The target is a YhbY family RNA-binding protein from Thermoprotei: MQKSRKVINTILGSPHIRIGKKGINENVIESVKEILKNEGVIKIRIMKSFKRNYGLEINEIASKVAELVDGEVRDIRGNTFIITKKTVKKRSAAGGI

The starting antibody Fv, with heavy (H:) and light (L:) chains each numbered sequentially: VH: EVQLQQSGPELVKPGASVKISCKTSGYTLTNYIIYWVKQSLGKSLEWIGGNNLKFNRITYKQFFKGKATLTVDKSSSTAYMELRSLTSEDSAVYYCARQSVSPRKGDHFWGQGTSVTVSS VL: DIVMTQSQKFMSTSVGDRVSVTCKSSQNLFPYVAWYQQKPGQSPKALIYSATSRQSGVPDHFTGSGSGTDFTLTISNVQSADLAEYFCQQQFFYPETFGGGTKLEIK

Predicted structure:
Amino acid sequence: MQKSRKVINTILGSPHIRIGKKGINENVIESVKEILKNEGVIKIRIMKSFKRNYGLEINEIASKVAELVDGEVRDIRGNTFIITKKTVKKRSAAGGI
Amino acid sequence: EVQLQQSGPELVKPGASVKISCKTSGYTLTNYIIYWVKQSLGKSLEWIGGNNLKFNRITYKQFFKGKATLTVDKSSSTAYMELRSLTSEDSAVYYCARQSVSPRKGDHFWGQGTSVTVSS
Amino acid sequence: DIVMTQSQKFMSTSVGDRVSVTCKSSQNLFPYVAWYQQKPGQSPKALIYSATSRQSGVPDHFTGSGSGTDFTLTISNVQSADLAEYFCQQQFFYPETFGGGTKLEIK
Repeated sequence: MQKSRKVINTILGSPHIRIGKKGINENVIESVKEILKNEGVIKIRIMKSFKRNYGLEINEIASKVAELVDGEVRDIRGNTFIITKKTVKKRSAAGGI
Repeated sequence: EVQLQQSGPELVKPGASVKISCKTSGYTLTNYIIYWVKQSLGKSLEWIGGNNLKFNRITYKQFFKGKATLTVDKSSSTAYMELRSLTSEDSAVYYCARQSVSPRKGDHFWGQGTSVTVSS
Repeated sequence: DIVMTQSQKFMSTSVGDRVSVTCKSSQNLFPYVAWYQQKPGQSPKALIYSATSRQSGVPDHFTGSGSGTDFTLTISNVQSADLAEYFCQQQFFYPETFGGGTKLEIK
């Protein structure tokens, strides 16, 4: 699926949230949900102090966070990933197509 | 009833290998982790390794690298764990478990366990 | 590896009481914690996922809570059938480590 202009602009911008030494907690998750609700897109950076050497790759981290907040992973670059709201299916007109 | 069906008990001699099977009742593999747990008598649960079927990635706890080998036969929806070079310290109950990769889904199920007894 | 600490190895309670089983992680990973019940001679049974959500079929007197590194399983109105060992597990990092367990005895 082709990336939207909003996603592309978010790739180029600063991360909304950095996850580091303190890890993932309730405040981080609520902030992700709020930004996603208000902006429809969020960029997250995993800092080196977040101890990823416990056998996790960035795509697995991104998947866990996106699934928790009912979002979709749209981009992964180095230690950053972008989540958007899930696409809502449009209803067809009542049988008239 | 138990959704994951494990193979039966094993009584074996030191140095042998065993291969434990874990058959799922459904064929839904892409969004699950199948992992294995050791429980020695009177002790806690120890994570051995897992196969993340969403990303086709197998991860072992360091201690079990070289001891355990995890495989999956997708056509039969059966996961396997092989334990090699058995010693009395490998005597335990071994469980398989199916965990959703989504933290929002509560369909975490365990097999009934397979007892492995290593005796001289 | 992430350490999950259940500092209370044994707890004793009475039918009708409220008891709280605690679990502390070595790193913030809320809400990626599960709770399991293991009755004598049985396999573990999932109670709680995502720190606070009950798995289907689990009675509502089991409640999960937590923030940061601190997680709690609360058993309200304890029943004799709640005699079991309770384990926490973190489900974010590999290996997906378990707590040492808390054995609940009913007086």

All structures and binding effects here are computed rather than observed.

Problem 1. If L:Gln91Leu/L:Phe93Tyr is made in the starting design, does predicted binding suffer?

Solution. No, it improves, and this variant becomes the reference, the design that subsequent mutations build on. In CDR-L3, L:Tyr93 keeps the ring's packing against target Phe50, Tyr54 and Leu56 and adds a hydrogen bond to the target's Ile24 backbone. L:Leu91 loses a backbone hydrogen bond to target Lys64. The new hydroxyl is the likelier benefit, though the paired mutations cannot be separated.

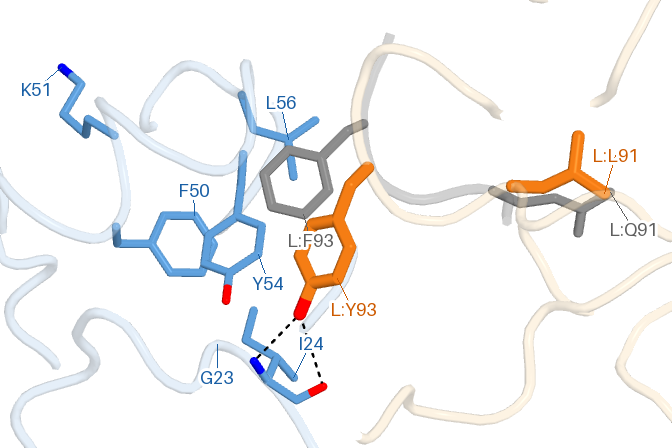
L:Gln91Leu/L:Phe93Tyr, with old side chains gray, new ones orange, and target residues including Ile24, Phe50 and Tyr54 blue. Each close-up shows one of several predicted models, with close polar atoms joined by dashes; the text goes by what most predictions agree on, which may be fewer bonds.

Problem 2. Tag the prediction for L:Gln27Trp/L:Tyr32Met: better, worse or tie.

Solution. Worse. In CDR-L1, L:Trp27 lies against target Lys21, Lys22 and Tyr54 but lacks glutamine's hydrogen bond to Tyr54. L:Met32 touches target Leu68, as the tyrosine does. Either the missing bond or the missing ring could be responsible.

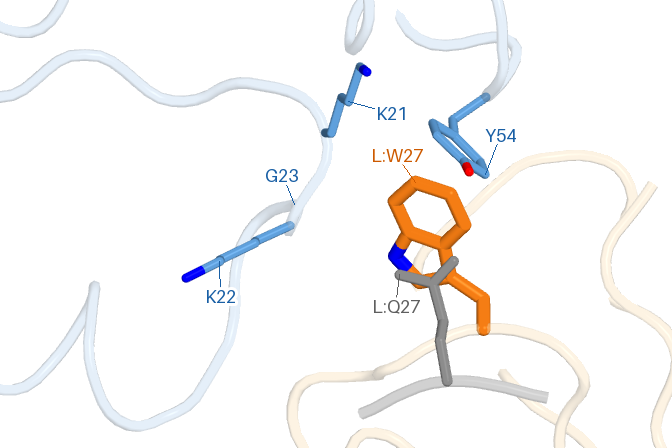
L:Gln27Trp beside target Lys21, Lys22 and Tyr54.

Problem 3. True or false: L:Gln27Tyr/L:Tyr93Phe is expected to cost some binding.

Solution. True, and the cost is large. L:Tyr27 contacts target Gly23 and Tyr54 without bonding to the latter, while L:Phe93 keeps its packing but cannot bond to target Ile24. Aromatic contact seems a poor substitute for these polar links.

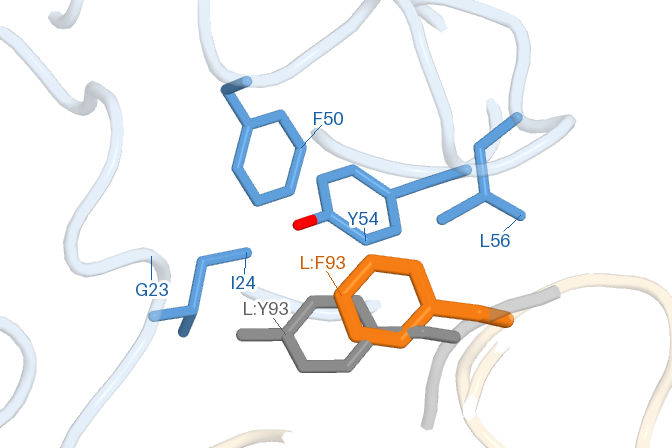
L:Tyr93Phe among target Ile24, Phe50, Tyr54 and Leu56.

Problem 4. Is H:Phe55Arg/L:Tyr32Met predicted to bind better than the reference?

Solution. No, it is poorer. In CDR-H2, H:Phe55 rests on target Asn59, Glu60 and Ser63. Arginine stays on this helix and hydrogen-bonds to Ser63, but H:Lys54 stops doing so. L:Met32 loses steady contact with target Leu68. With L:Tyr32Met again in a weaker variant, suspicion falls on removing that ring.

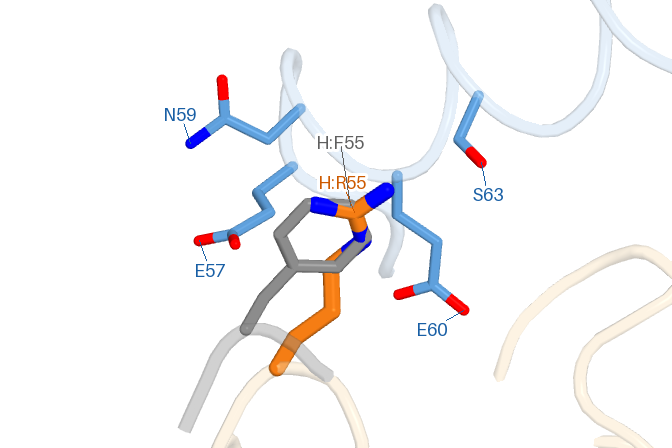
H:Phe55Arg beside target Asn59, Glu60 and Ser63.

Problem 5. If H:Phe55Met/L:Phe92Tyr is made, does modelled binding suffer?

Solution. Yes, severely. The variant cannot be placed reliably on the target, so its contacts are unknown. In the reference, L:Phe92 sits against target Ile24, Lys64 and Leu68. A hydroxyl might fit badly in that largely nonpolar spot, but losing the H:Phe55 ring could also matter.

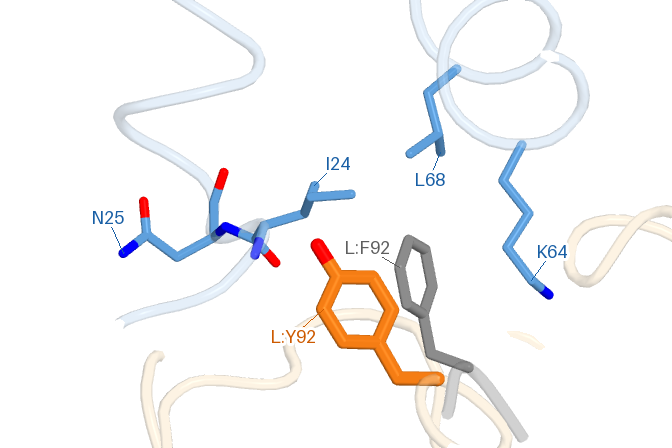
L:Phe92Tyr overlaid on the reference pose, near target Ile24, Lys64 and Leu68.

Problem 6. Classify the prediction for L:Phe30Tyr/L:Tyr93Phe as better, worse or tie.

Solution. Much worse. L:Tyr30 retains contact with target Glu26 but gives up Ile29, Leu68 and a backbone hydrogen bond with Ile24. L:Phe93 also loses its bond to target Ile24, so both mutations plausibly loosen the same loop.

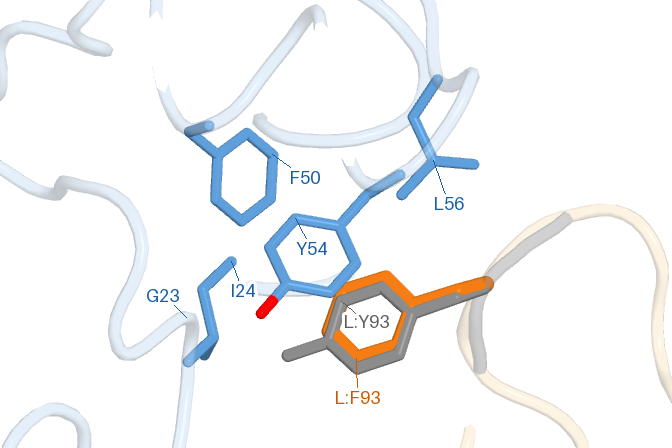
L:Tyr93Phe near target Ile24, Phe50 and Tyr54.

Problem 7. True or false: L:Gln27Tyr/L:Tyr94Met weakens computed binding.

Solution. True. L:Tyr27 gains hydrogen bonds to the target backbone from Lys21 to Gly23 but loses the one to Tyr54. L:Met94 keeps its backbone bond with target Tyr54 while surrendering packing on Leu56 and a hydrogen bond to Glu60. The new bonds apparently do not repay those losses.

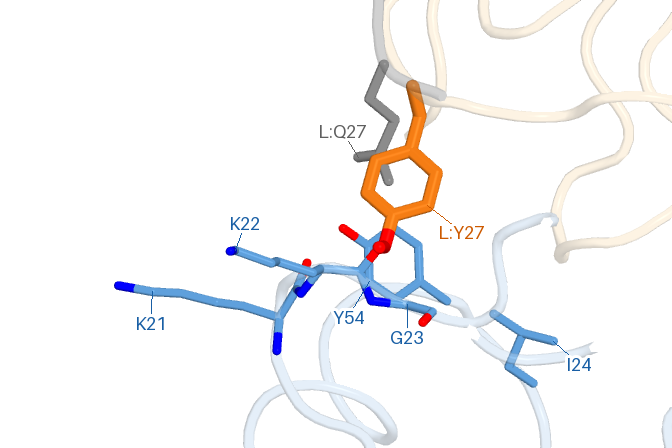
L:Gln27Tyr with target Lys21, Lys22, Gly23 and Tyr54.

Problem 8. Please check whether H:Ser102Thr/L:Tyr93Phe is a better predicted binder than the reference.

Solution. No, it is far poorer. In CDR-H3, H:Ser102 hydrogen-bonds to target Glu67, whereas threonine only grazes it. L:Phe93 again preserves packing without the bond to target Ile24. Large losses alongside different partner mutations suggest that the L:Tyr93 hydroxyl matters.

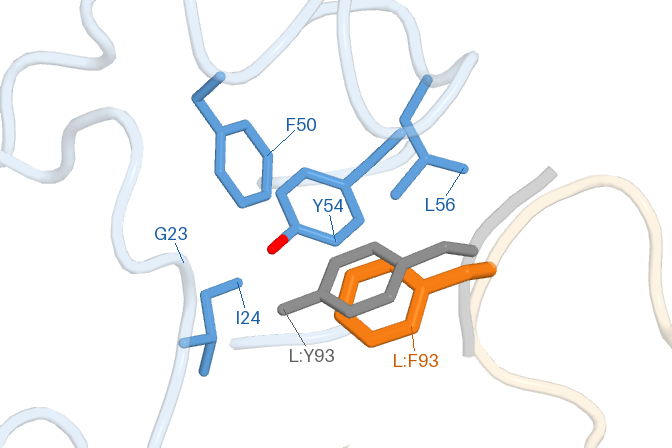
L:Tyr93Phe with target Gly23, Ile24 and Phe50.

Problem 9. If H:Pro103Ile/L:Phe30Leu is made, is binding expected to suffer?

Solution. No, it improves, making this the new reference. Where proline hardly reaches target Glu67, H:Ile103 packs against Glu67 and Leu68 and bonds to Glu67 through its backbone, plausibly using the amide hydrogen that proline lacks. L:Leu30 loses the backbone bond with target Ile24 but contacts Ile24, Asn25, Glu26 and Leu68, while L:Asn28 gains a hydrogen bond to Glu26. Either mutation may supply the gain.

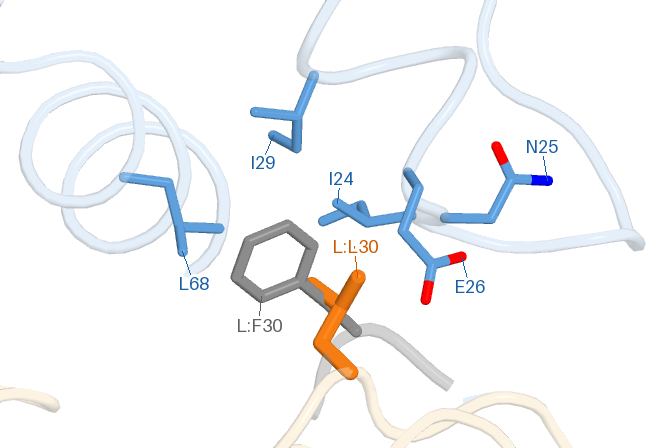
L:Phe30Leu beside target Ile24, Asn25, Glu26 and Leu68.

Problem 10. Tag the computed result of L:Pro31Leu/L:Phe92Leu: better, worse or tie.

Solution. Better, and both mutations join the reference. Neither residue at L:31 touches the target steadily, and L:Leu92 retains only the packing on target Lys64. H:Lys54 regains a bond to target Ser63, but packing is lost elsewhere. The contacts do not readily explain this gain.

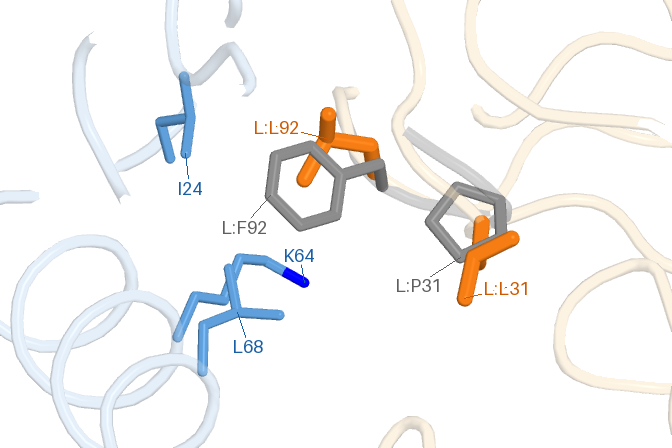
L:Pro31Leu/L:Phe92Leu with target Ile24, Lys64 and Leu68.

Problem 11. True or false: L:Leu92Phe/L:Tyr93Phe costs predicted binding.

Solution. True, binding is predicted to fall. L:Phe92 recovers contact with target Ile24, but L:Leu30 loses its own, and L:Phe93 drops the hydrogen bond to that residue. Extra bulk next door does not appear to replace the hydroxyl.

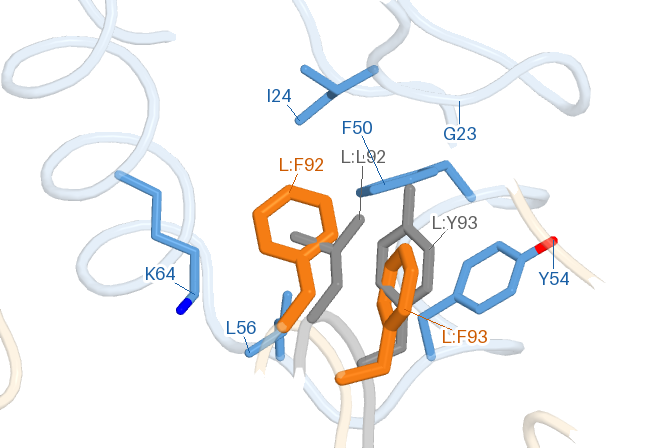
L:Leu92Phe/L:Tyr93Phe near target Ile24, Phe50, Tyr54 and Lys64.

Problem 12. Does L:Gln27Phe/L:Leu92Glu beat the reference in modelled binding?

Solution. No, it falls far short. L:Phe27 touches target Lys22 and Tyr54 but cannot reproduce glutamine's hydrogen bonds to them. L:Glu92 merely brushes target Lys64, forming no salt bridge, and the bond from L:Tyr93 to target Ile24 disappears. An unpaired charge near nonpolar residues may add to the damage.

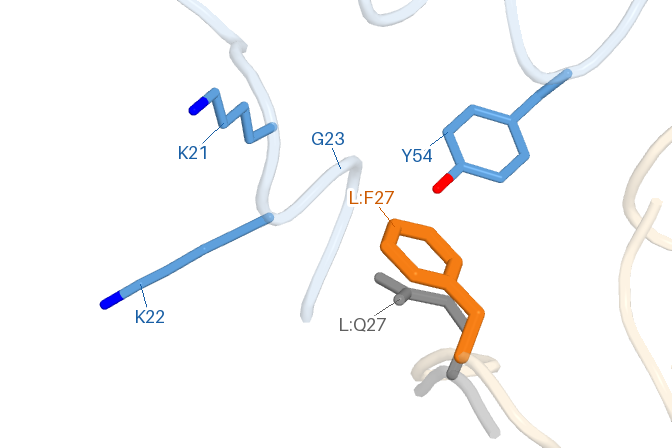
L:Gln27Phe beside target Lys22 and Tyr54.

Problem 13. If L:Gln27Leu/L:Tyr93Val is made, does predicted binding suffer?

Solution. Yes, it does. Both new side chains touch only target Tyr54. The hydrogen bonds from both positions vanish, as does the ring's packing on target Phe50 and Leu56. These losses probably explain the decline, though not why it is milder than in several L:Phe93 variants.

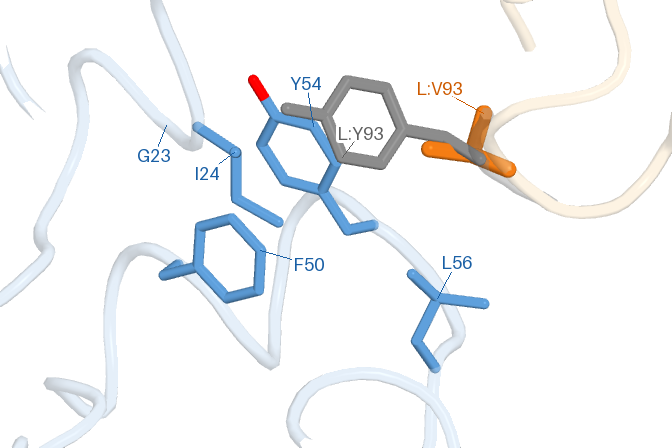
L:Tyr93Val among target Ile24, Phe50, Tyr54 and Leu56.

Problem 14. Label the prediction for H:Phe55Lys/L:Leu91Tyr as better, worse or tie.

Solution. Tie, so the reference stays. H:Lys55 keeps contact with target Asn59 and Glu60 and takes over the Ser63 hydrogen bond from H:Lys54. L:Tyr91, like leucine, scarcely meets target Lys64. A new salt bridge from H:Arg104 to target Glu67 may offset the bond lost between L:Tyr94 and target Glu60.

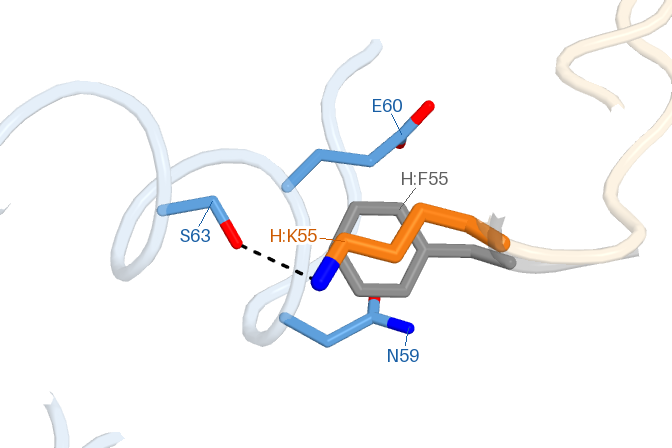
H:Phe55Lys against target Asn59, Glu60 and Ser63.

Problem 15. True or false: L:Tyr93Phe/L:Tyr94Ala reduces computed binding.

Solution. True, by a wide margin. L:Phe93 forfeits the bond to target Ile24. L:Tyr94 lies across target Gly55, Leu56 and Glu60 and bonds to Tyr54 and Glu60, whereas alanine holds no stable contact. H:Asn52 and H:Lys54 also lose hydrogen bonds, suggesting that the disturbance spreads to the heavy chain.

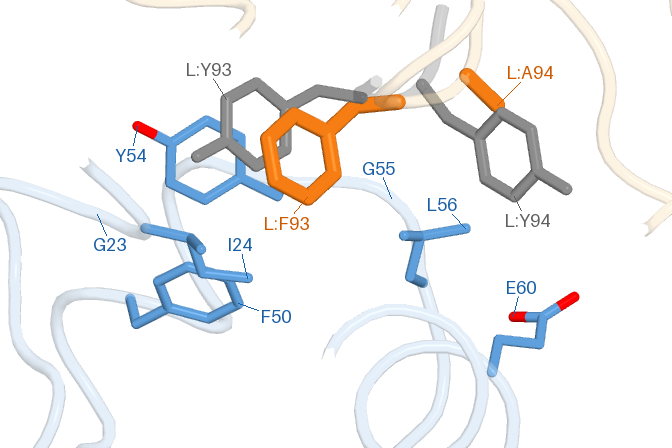
L:Tyr93Phe/L:Tyr94Ala with target Ile24, Tyr54, Leu56 and Glu60.

Problem 16. Is L:Leu30Ala/L:Tyr32Arg expected to bind better than the reference?

Solution. No, it is poorer. L:Ala30 touches target Leu68 but no longer covers Ile24 through Glu26. L:Arg32 abandons tyrosine's packing on target Leu68 and brings positive charge near Lys64. Lost packing and repulsion are both plausible causes.

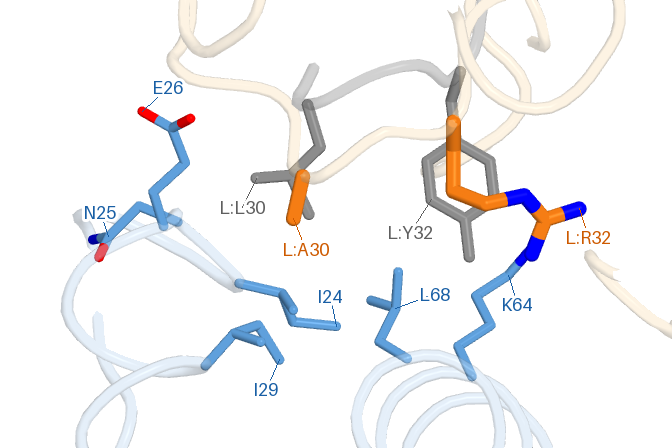
L:Leu30Ala/L:Tyr32Arg near target Ile24, Glu26, Lys64 and Leu68.

The best design overall is the variant from Problem 10, predicted to bind far better than the start and with a confidently modelled interface. It carries H:Pro103Ile/L:Phe30Leu/L:Pro31Leu/L:Gln91Leu/L:Phe92Leu/L:Phe93Tyr.

Its sequence is: VH: EVQLQQSGPELVKPGASVKISCKTSGYTLTNYIIYWVKQSLGKSLEWIGGNNLKFNRITYKQFFKGKATLTVDKSSSTAYMELRSLTSEDSAVYYCARQSVSIRKGDHFWGQGTSVTVSS VL: DIVMTQSQKFMSTSVGDRVSVTCKSSQNLLLYVAWYQQKPGQSPKALIYSATSRQSGVPDHFTGSGSGTDFTLTISNVQSADLAEYFCQQLLYYPETFGGGTKLEIK

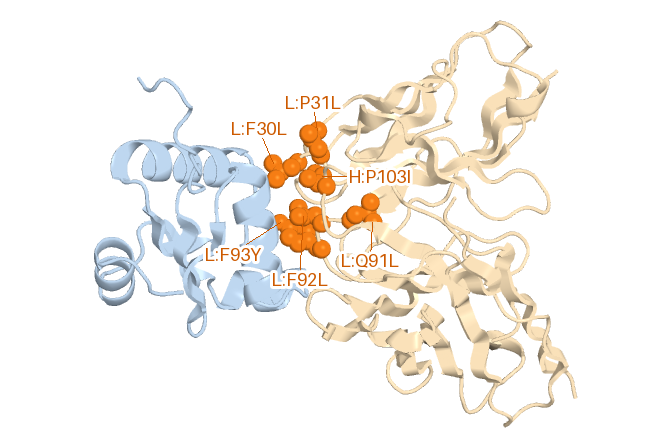
The whole final complex, with the target pale blue, the binder pale orange and side chains that differ from the start as orange spheres.

Against this target, the predictions favor side chains that combine packing with specific hydrogen bonds, although paired mutations leave each position's role an inference. The best-supported choice is L:Tyr93, with its ring on target Phe50, Tyr54 and Leu56 and its hydroxyl at the Ile24 backbone. L:Gln27 and L:Tyr94 add bonds around target Tyr54, L:Tyr32 covers target Leu68, and leucine suits L:30 and L:92. The heavy chain meets the target's acidic residues, with H:Arg57 at Glu57 and Glu60, H:Ser102 and the H:Ile103 backbone at Glu67, and H:Arg104 at Asp70.

The predictions disfavor replacing the tyrosines at L:32, L:93 or L:94, putting aromatic or nonpolar residues at L:27, and introducing polar groups at L:92 or positive charge beside target Lys64.